Nanobody variants against a Microlunatus DUF3240 domain-containing protein

A lone tyrosine marks the site considered here on the target, a DUF3240 domain-containing protein from Microlunatus. It sits in a loop, and the site also takes in hydrophobic strand residues and a helical stretch that mixes alanines and leucines with arginines and glutamates.

The target sequence, which may be one domain of the protein: MSTAVTFTFVGPAAFARLLALRLTEEGLAPRYEPPAELRDDAGSLAMVQVAFTVGTNASAVGGVVEVVRNLATRYHGRFEIDDVQVQLGGPSGRRVP

The starting binder, a nanobody (VHH) of 122 residues: QVQLVESGGGLVQPGGSLRLSCAASGFSSSDLPMGWYRQAPGKQRELVARFSVDRSIKYADSVKGRFTISGDNAKNTVYLQMNSLKPEDTAVYYCNAIAPSPDNPYRFEFYWGQGTQVTVSS

Modelled complex:
Amino acid sequence: MSTAVTFTFVGPAAFARLLALRLTEEGLAPRYEPPAELRDDAGSLAMVQVAFTVGTNASAVGGVVEVVRNLATRYHGRFEIDDVQVQLGGPSGRRVP
Amino acid sequence: QVQLVESGGGLVQPGGSLRLSCAASGFSSSDLPMGWYRQAPGKQRELVARFSVDRSIKYADSVKGRFTISGDNAKNTVYLQMNSLKPEDTAVYYCNAIAPSPDNPYRFEFYWGQGTQVTVSS
Repeated sequence: MSTAVTFTFVGPAAFARLLALRLTEEGLAPRYEPPAELRDDAGSLAMVQVAFTVGTNASAVGGVVEVVRNLATRYHGRFEIDDVQVQLGGPSGRRVP
Repeated sequence: QVQLVESGGGLVQPGGSLRLSCAASGFSSSDLPMGWYRQAPGKQRELVARFSVDRSIKYADSVKGRFTISGDNAKNTVYLQMNSLKPEDTAVYYCNAIAPSPDNPYRFEFYWGQGTQVTVSS
């Protein structure tokens, strides 16, 4: 039975990369689209917005949440995580409020 | 192309020490996570020690205080100093790196060496 955790990341690209690496280090399978780059007024690449999908099983959902929470706590104010959803899997893959 | 080459395995008596080395090549960055995993016969591959991307070091509970991971950025090399070895440490030890896929810089993959055998026996 497959489960997915989805969320939106907004922050510096380096932290999106860090989050993907940390999830991968824990044996999770993050997937994300190439990020939408957000530039400041000087035209510098400062921020990205990235949708993450992390495929897992139901027992590992807590592991995804812990990685995200630990990074958000450690790097408070550096990035945002929004729209966290857990999709419980059978073949149909339904979301859980 | 990423290559990881382990060395330093062997046969040692309980209480002995070994030092494993892993030389990495084909990476464009030396700050990517590297570490050591092991696999005993009939068991799943398990983490031993890893440099995490957030600069922390993570050890398996079973090796804390006995094993030390270290690195040499000038040589793209990671080491595992294994002290106070026990028979349950017998396994094939694999160097690991997490690095971007050649096709997609936002997709990370595990890369593995061929492994080096460590046997702890009387």

Every structure and binding outcome here is computed, not measured. Residues are numbered sequentially along each chain, not by an antibody scheme. Each variant is made from, and compared with, the best design so far, called the working design.

1. S52G removes a serine side chain from the binder's CDR2. The starting design has no reliable placement on the target, so S52 has no contacts to describe. The predicted grip of the S52G variant on the target loosens. The variant cannot be placed reliably either, and contacts offer no explanation. The starting sequence remains the working design.

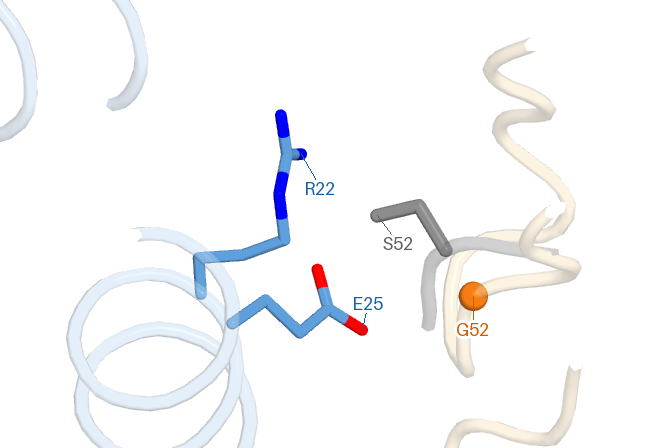
Close-up of S52G with target R22 and E25, showing the old side chain in gray, the new residue in orange and the target's residues in blue. These views use one predicted model apiece and draw its polar contacts as dashes; the text counts only contacts that most of the models share.

2. D103R and N104G change adjacent CDR3 residues, reversing a charge at one and removing the side chain of the other. Neither old residue has assignable contacts. The thing to know about this pair is that it is predicted to strengthen the interaction. The binder now takes a defined position, with R103 and G104 each grazing the target's loop tyrosine, Y32. Such light contact suggests an indirect benefit, perhaps a turn that glycine makes easier, though the replacements cannot be credited separately. Both enter the working design.

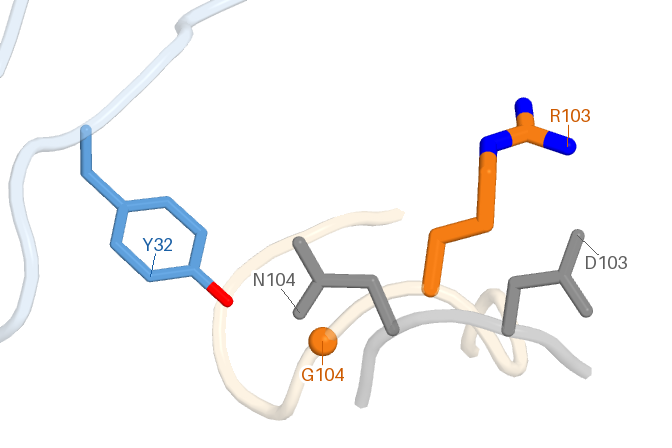
Close-up of D103R and N104G with target Y32.

3. S52G is now made in a background where the binder's S52 lightly touches E25 on the target helix. Versus the working design, the S52G variant is probably the far weaker binder. It no longer settles on the target with any confidence. Glycine fares worse in both backgrounds, possibly because it makes CDR2 too flexible or removes a hydroxyl suited to the glutamate's carboxylate. S52 stays.

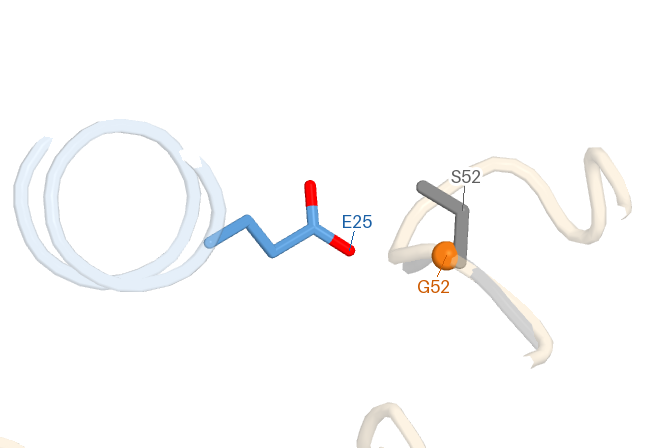
Close-up of S52G with target E25.

4. R50Y in CDR2 comes with Y106F in CDR3. The binder's R50 hydrogen-bonds to the backbone of target E25. Its Y106 lies against target A16, R17, Y32, P35, V50 and F52, and makes a backbone hydrogen bond with Y32. The modelled grip of this variant loosens greatly, and no dependable binding arrangement remains. Tyrosine lacks arginine's charge and flexible reach, while phenylalanine keeps the ring at 106 but drops its hydroxyl. Either loss could be responsible, and neither replacement is kept.

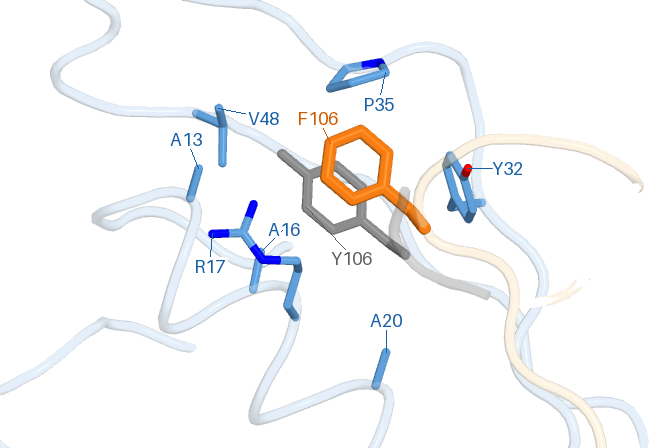
Close-up of Y106F, with the variant laid onto the earlier design's pose, among target A13, A16, R17, A20, Y32, P35 and V48.

5. P100D and R107A both fall in CDR3, where P100 has no consistent target contact and R107 only brushes target Y32. Taken together, they are predicted to strengthen the interaction with the target. D100 forms a salt bridge with target R17, and A107 still brushes Y32. Elsewhere, binder K58 gains a salt bridge with target E26, binder P105 a backbone hydrogen bond with target R17, and binder Y106 contact with target A13. Binder R50 loses its hydrogen bond to the E25 backbone. Pairing an acid with the helix's arginine is a plausible source of the gain, but a smaller residue at 107 may also help the loop settle. Both replacements are carried forward.

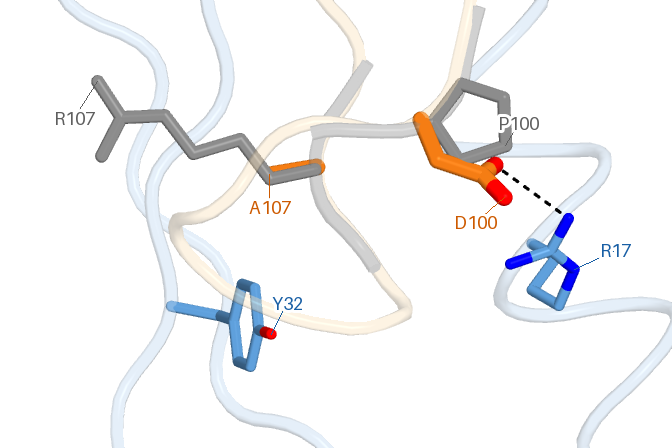
Close-up of P100D and R107A with target R17 and Y32.

6. Y106W and F108E alter two aromatic residues of CDR3. Y106 nestles among target A13, A16, R17, Y32, P35, V48, V50 and F52, keeping its backbone hydrogen bond with Y32. F108 covers R17, A20, L21 and T24 on the target helix. Versus the working design, this variant is probably a much weaker binder. Its position on the target becomes uncertain. Tryptophan may be too large for the tyrosine's pocket, and glutamate would put a charge against the nonpolar A20 and L21, although this variant cannot separate the two effects. Both replacements are dropped.

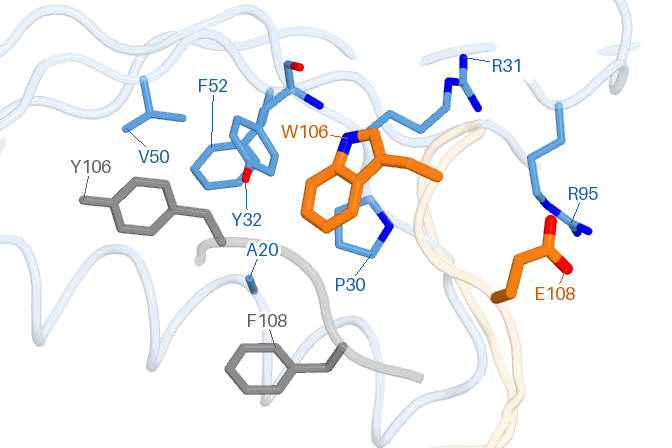
Close-up of Y106W and F108E, with the variant laid onto the earlier design's pose, showing target A20, P30, R31, Y32, V50, F52 and R95.

7. V53N in CDR2 is paired with R103F in CDR3. V53 rests on target L18, L21, R22 and E25 and has a backbone hydrogen bond with E25, while R103 has one with target Y32. The computed grip of the variant loosens sharply, leaving no trustworthy placement. Asparagine brings a polar amide to a leucine-lined surface, where shedding water is likely to be costly. Phenylalanine at 103 could also disturb the loop beside Y32, so the cause is unresolved. The working design is unchanged.

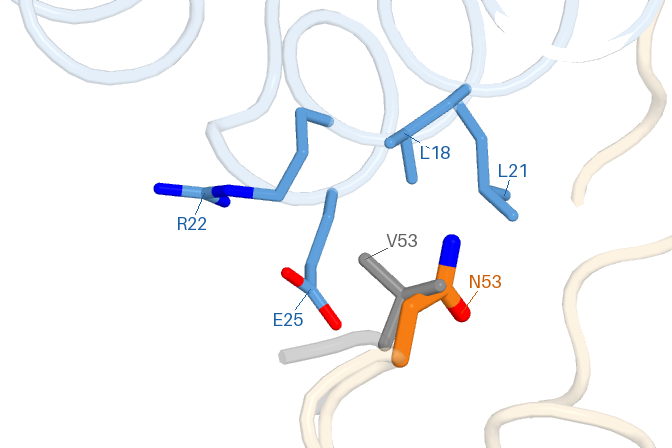
Close-up of V53N, with the variant laid onto the earlier design's pose, beside target L18, L21, R22 and E25.

8. A107F puts an aromatic ring on the CDR3 alanine that just reaches target Y32. The thing to know about A107F is that it is expected to weaken the interaction greatly. F107 does lie against Y32, and binder F110 picks up target G27, but binder Y106 loses contact with target A13, V48 and V50. The added ring seems to pull its neighbor partly out of the pocket, exchanging well-enclosed contact for less useful contact. A107 is retained.

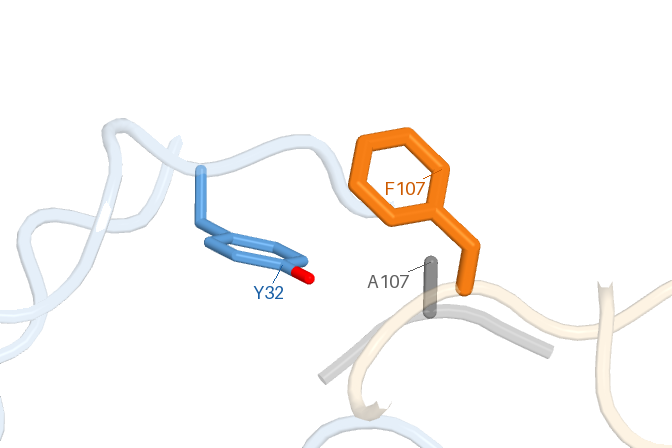
Close-up of A107F with target Y32.

9. V53P and F108L change residues in CDR2 and CDR3 that share target L21. V53 also meets target L18, R22 and E25, with a backbone hydrogen bond to the last, and F108 also meets target R17, A20 and T24. Against the working design, this variant is predicted to be by far the weaker binder. No convincing bound arrangement emerges. Proline restricts the backbone and has no amide hydrogen to donate, which may disrupt the bond with E25. Leucine stays hydrophobic but offers the helix less surface than a phenyl ring. Either could account for the result, and neither is adopted.

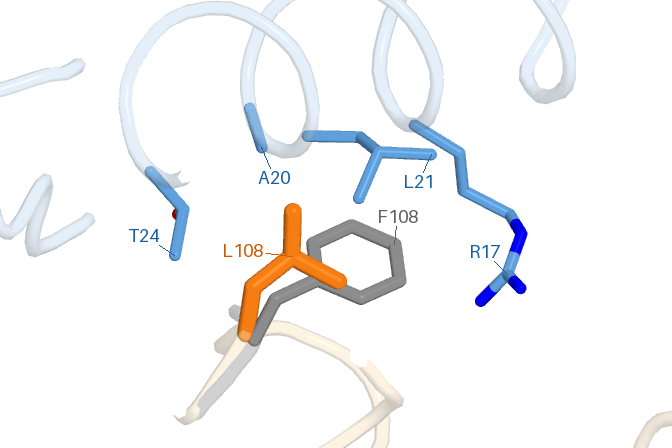
Close-up of F108L, with the variant laid onto the earlier design's pose, beside target R17, A20, L21 and T24.

10. R50H and V53H introduce two histidines into CDR2. At this stage R50 only skims target E25, whereas V53 sits against target L18, L21, R22 and E25 and holds its backbone hydrogen bond. The variant's predicted grip loosens drastically, and its contacts can no longer be assigned. A larger, polar ring may fit poorly where the compact valine sits. That agrees with the asparagine and proline variants, but each of the three carries a second replacement, so valine's importance remains an inference. R50 and V53 stay.

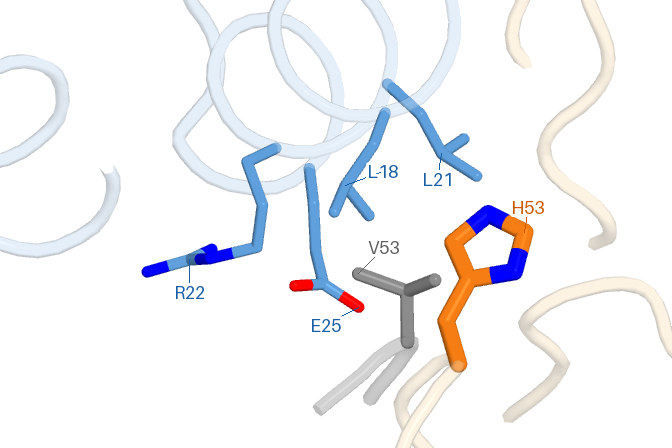
Close-up of V53H, with the variant laid onto the earlier design's pose, beside target L18, L21, R22 and E25.

11. A107L places a branched aliphatic side chain where the binder's alanine makes glancing contact with target Y32. In the prediction, this replacement weakens the interaction by a wide margin. L107 presses against Y32 and binder R50 against target E25, but binder Y106 loses its backbone hydrogen bond with Y32, and binder K58 its salt bridge with target E26. As with phenylalanine, closer contact at 107 comes with losses elsewhere. Hydrophobic bulk here probably shifts the binder, whereas alanine and the earlier, flexible arginine only graze Y32. The working design keeps A107.

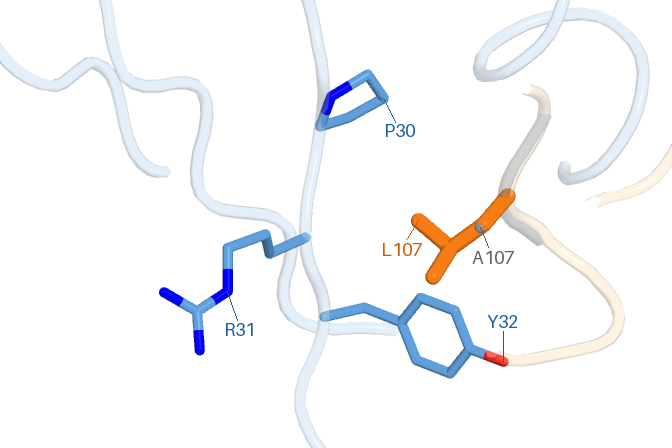
Close-up of A107L with target P30, R31 and Y32.

12. Y106W is made on its own. The binder's tyrosine spans target A13, A16 and R17 in the helix, Y32 and P35 in the loop, and strand residues V48, V50 and F52, with a backbone hydrogen bond to Y32. Versus the working design, Y106W is probably the much weaker binder. It has no reliable placement even with F108 present, so tryptophan alone is enough to upset the modelled complex. The pocket appears to select for size and shape as well as aromatic character. Y106 remains.

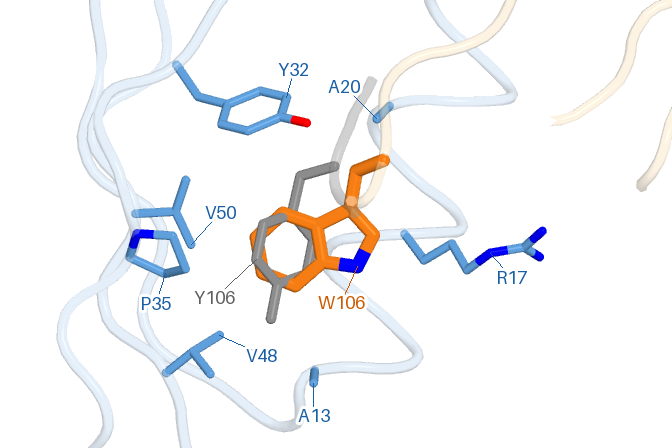
Close-up of Y106W with target A13, R17, A20, Y32, P35, V48 and V50.

13. I98T puts a smaller, polar side chain near the start of CDR3, where isoleucine leans on target L21 and E25. The modelled grip of the I98T variant loosens considerably. T98 still reaches L21 but no longer E25, and a new salt bridge between binder R50 and target E25 does not compensate. Isoleucine's extra hydrocarbon probably helps cover the helix, including the nonpolar stem of the glutamate. I98 is kept.

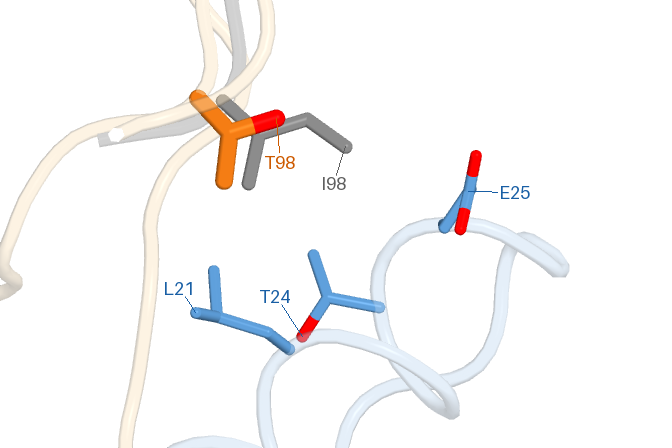
Close-up of I98T with target L21, T24 and E25.

14. L32I exchanges a leucine in the binder's CDR1 for its isomer. This leucine has no lasting contact with the target. The thing to know about L32I is that it is predicted to leave the interaction more or less alone. I32 makes no lasting contact either, and a conservative change at such a position plausibly has little to disturb. The working design retains L32.

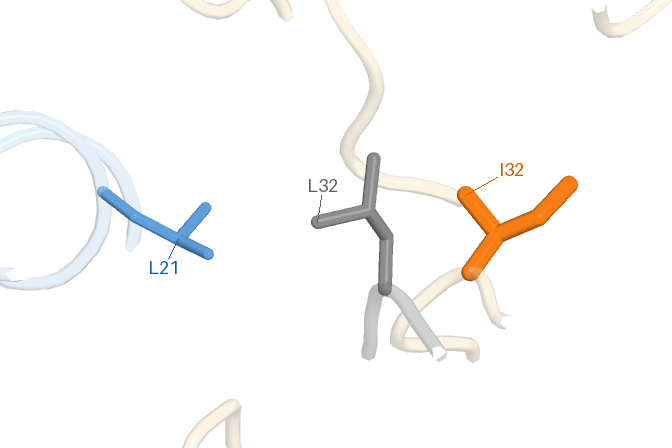
Close-up of binder L32I with target L21.

15. F110H replaces a phenylalanine late in CDR3 that rests against target T24. Versus the working design, the F110H variant is probably the stronger binder. In the model, H110 preserves that contact and adds a hydrogen bond to the T24 backbone. Backbone carbonyls near the end of a helix often lack partners, and histidine likely suits this spot by offering a donor while remaining a flat ring. F110H joins the working design.

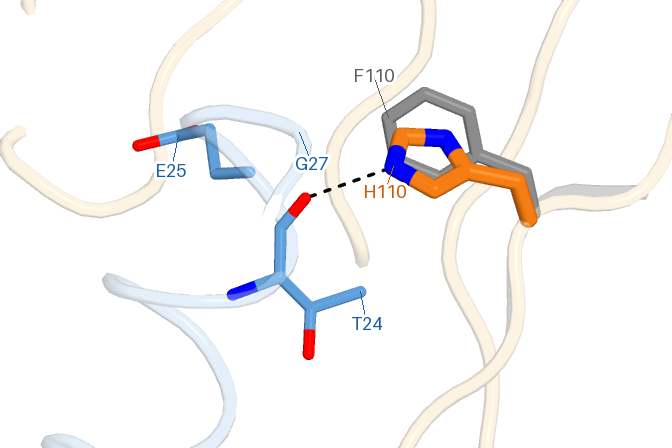
Close-up of F110H with target T24, E25 and G27.

16. R103L and G104F put hydrophobic side chains at neighboring CDR3 positions. R103 has a backbone hydrogen bond with target Y32, which G104 touches only faintly. The variant's predicted grip loosens greatly. Neither L103 nor F104 stays in contact with the target. Binder I98 also loses target L21, binder P105 its backbone hydrogen bond with target R17, and binder Y106 its contact with target A13. Losses so widely spread suggest a change in loop shape, perhaps from giving up glycine, though neither replacement is isolated. Both are set aside.

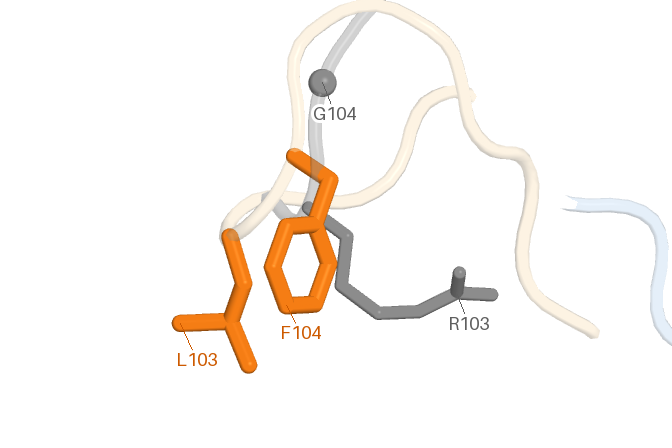
Close-up of R103L and G104F, with the old binder laid onto the new pose and no target residue near enough to be drawn.

The best design overall is variant 15, which carries P100D, D103R, N104G, R107A and F110H. It is predicted to bind far better than the starting nanobody, and its interface is modelled with confidence.

Final sequence: QVQLVESGGGLVQPGGSLRLSCAASGFSSSDLPMGWYRQAPGKQRELVARFSVDRSIKYADSVKGRFTISGDNAKNTVYLQMNSLKPEDTAVYYCNAIADSPRGPYAFEHYWGQGTQVTVSS

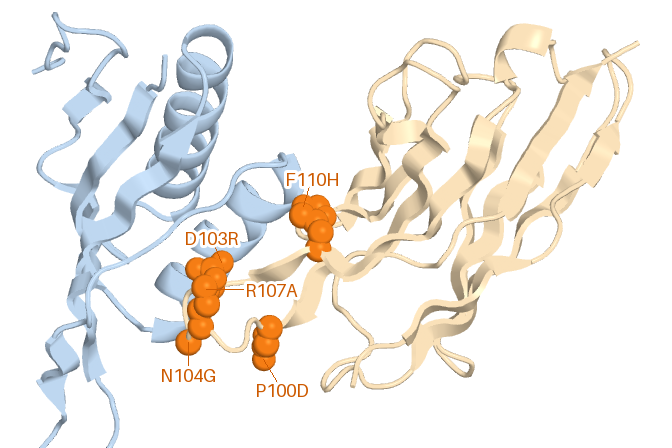
The whole final complex, with the target in pale blue, the binder in pale orange and the side chains that differ from the start as orange spheres.

The predictions favor a binder whose CDR3 fills the pocket between the target's helix, Y32 loop and strand residues with a tyrosine at 106. Around it they favor R103, G104 and a small A107, a combination that lets R103 and Y106 form backbone hydrogen bonds with target Y32, and P105 with target R17. Along the helix they favor hydrophobic cover centered on target L21, supplied by the binder's compact V53, aliphatic I98 and aromatic F108. Of these three, only I98 is tested alone.

The favored polar contacts flank that cover. Binder D100 pairs with target R17, and the hydroxyl-bearing S52 hydrogen-bonds to target E25. Binder K58 pairs with target E26, although it also lies near the like-charged target R22. At binder position 110, a ring able to hydrogen-bond to the backbone of target T24 is preferred to a purely nonpolar one.

The predictions disfavor tryptophan at binder position 106, hydrophobic bulk at 107, threonine at 98 and glycine at 52. Less certainly, since the replacements come in pairs, they disfavor hydrophobic residues at 103 and 104, polar residues or proline at 53, and loss of the ring at 108. An added contact is favored when the existing ones survive it, especially those of Y106.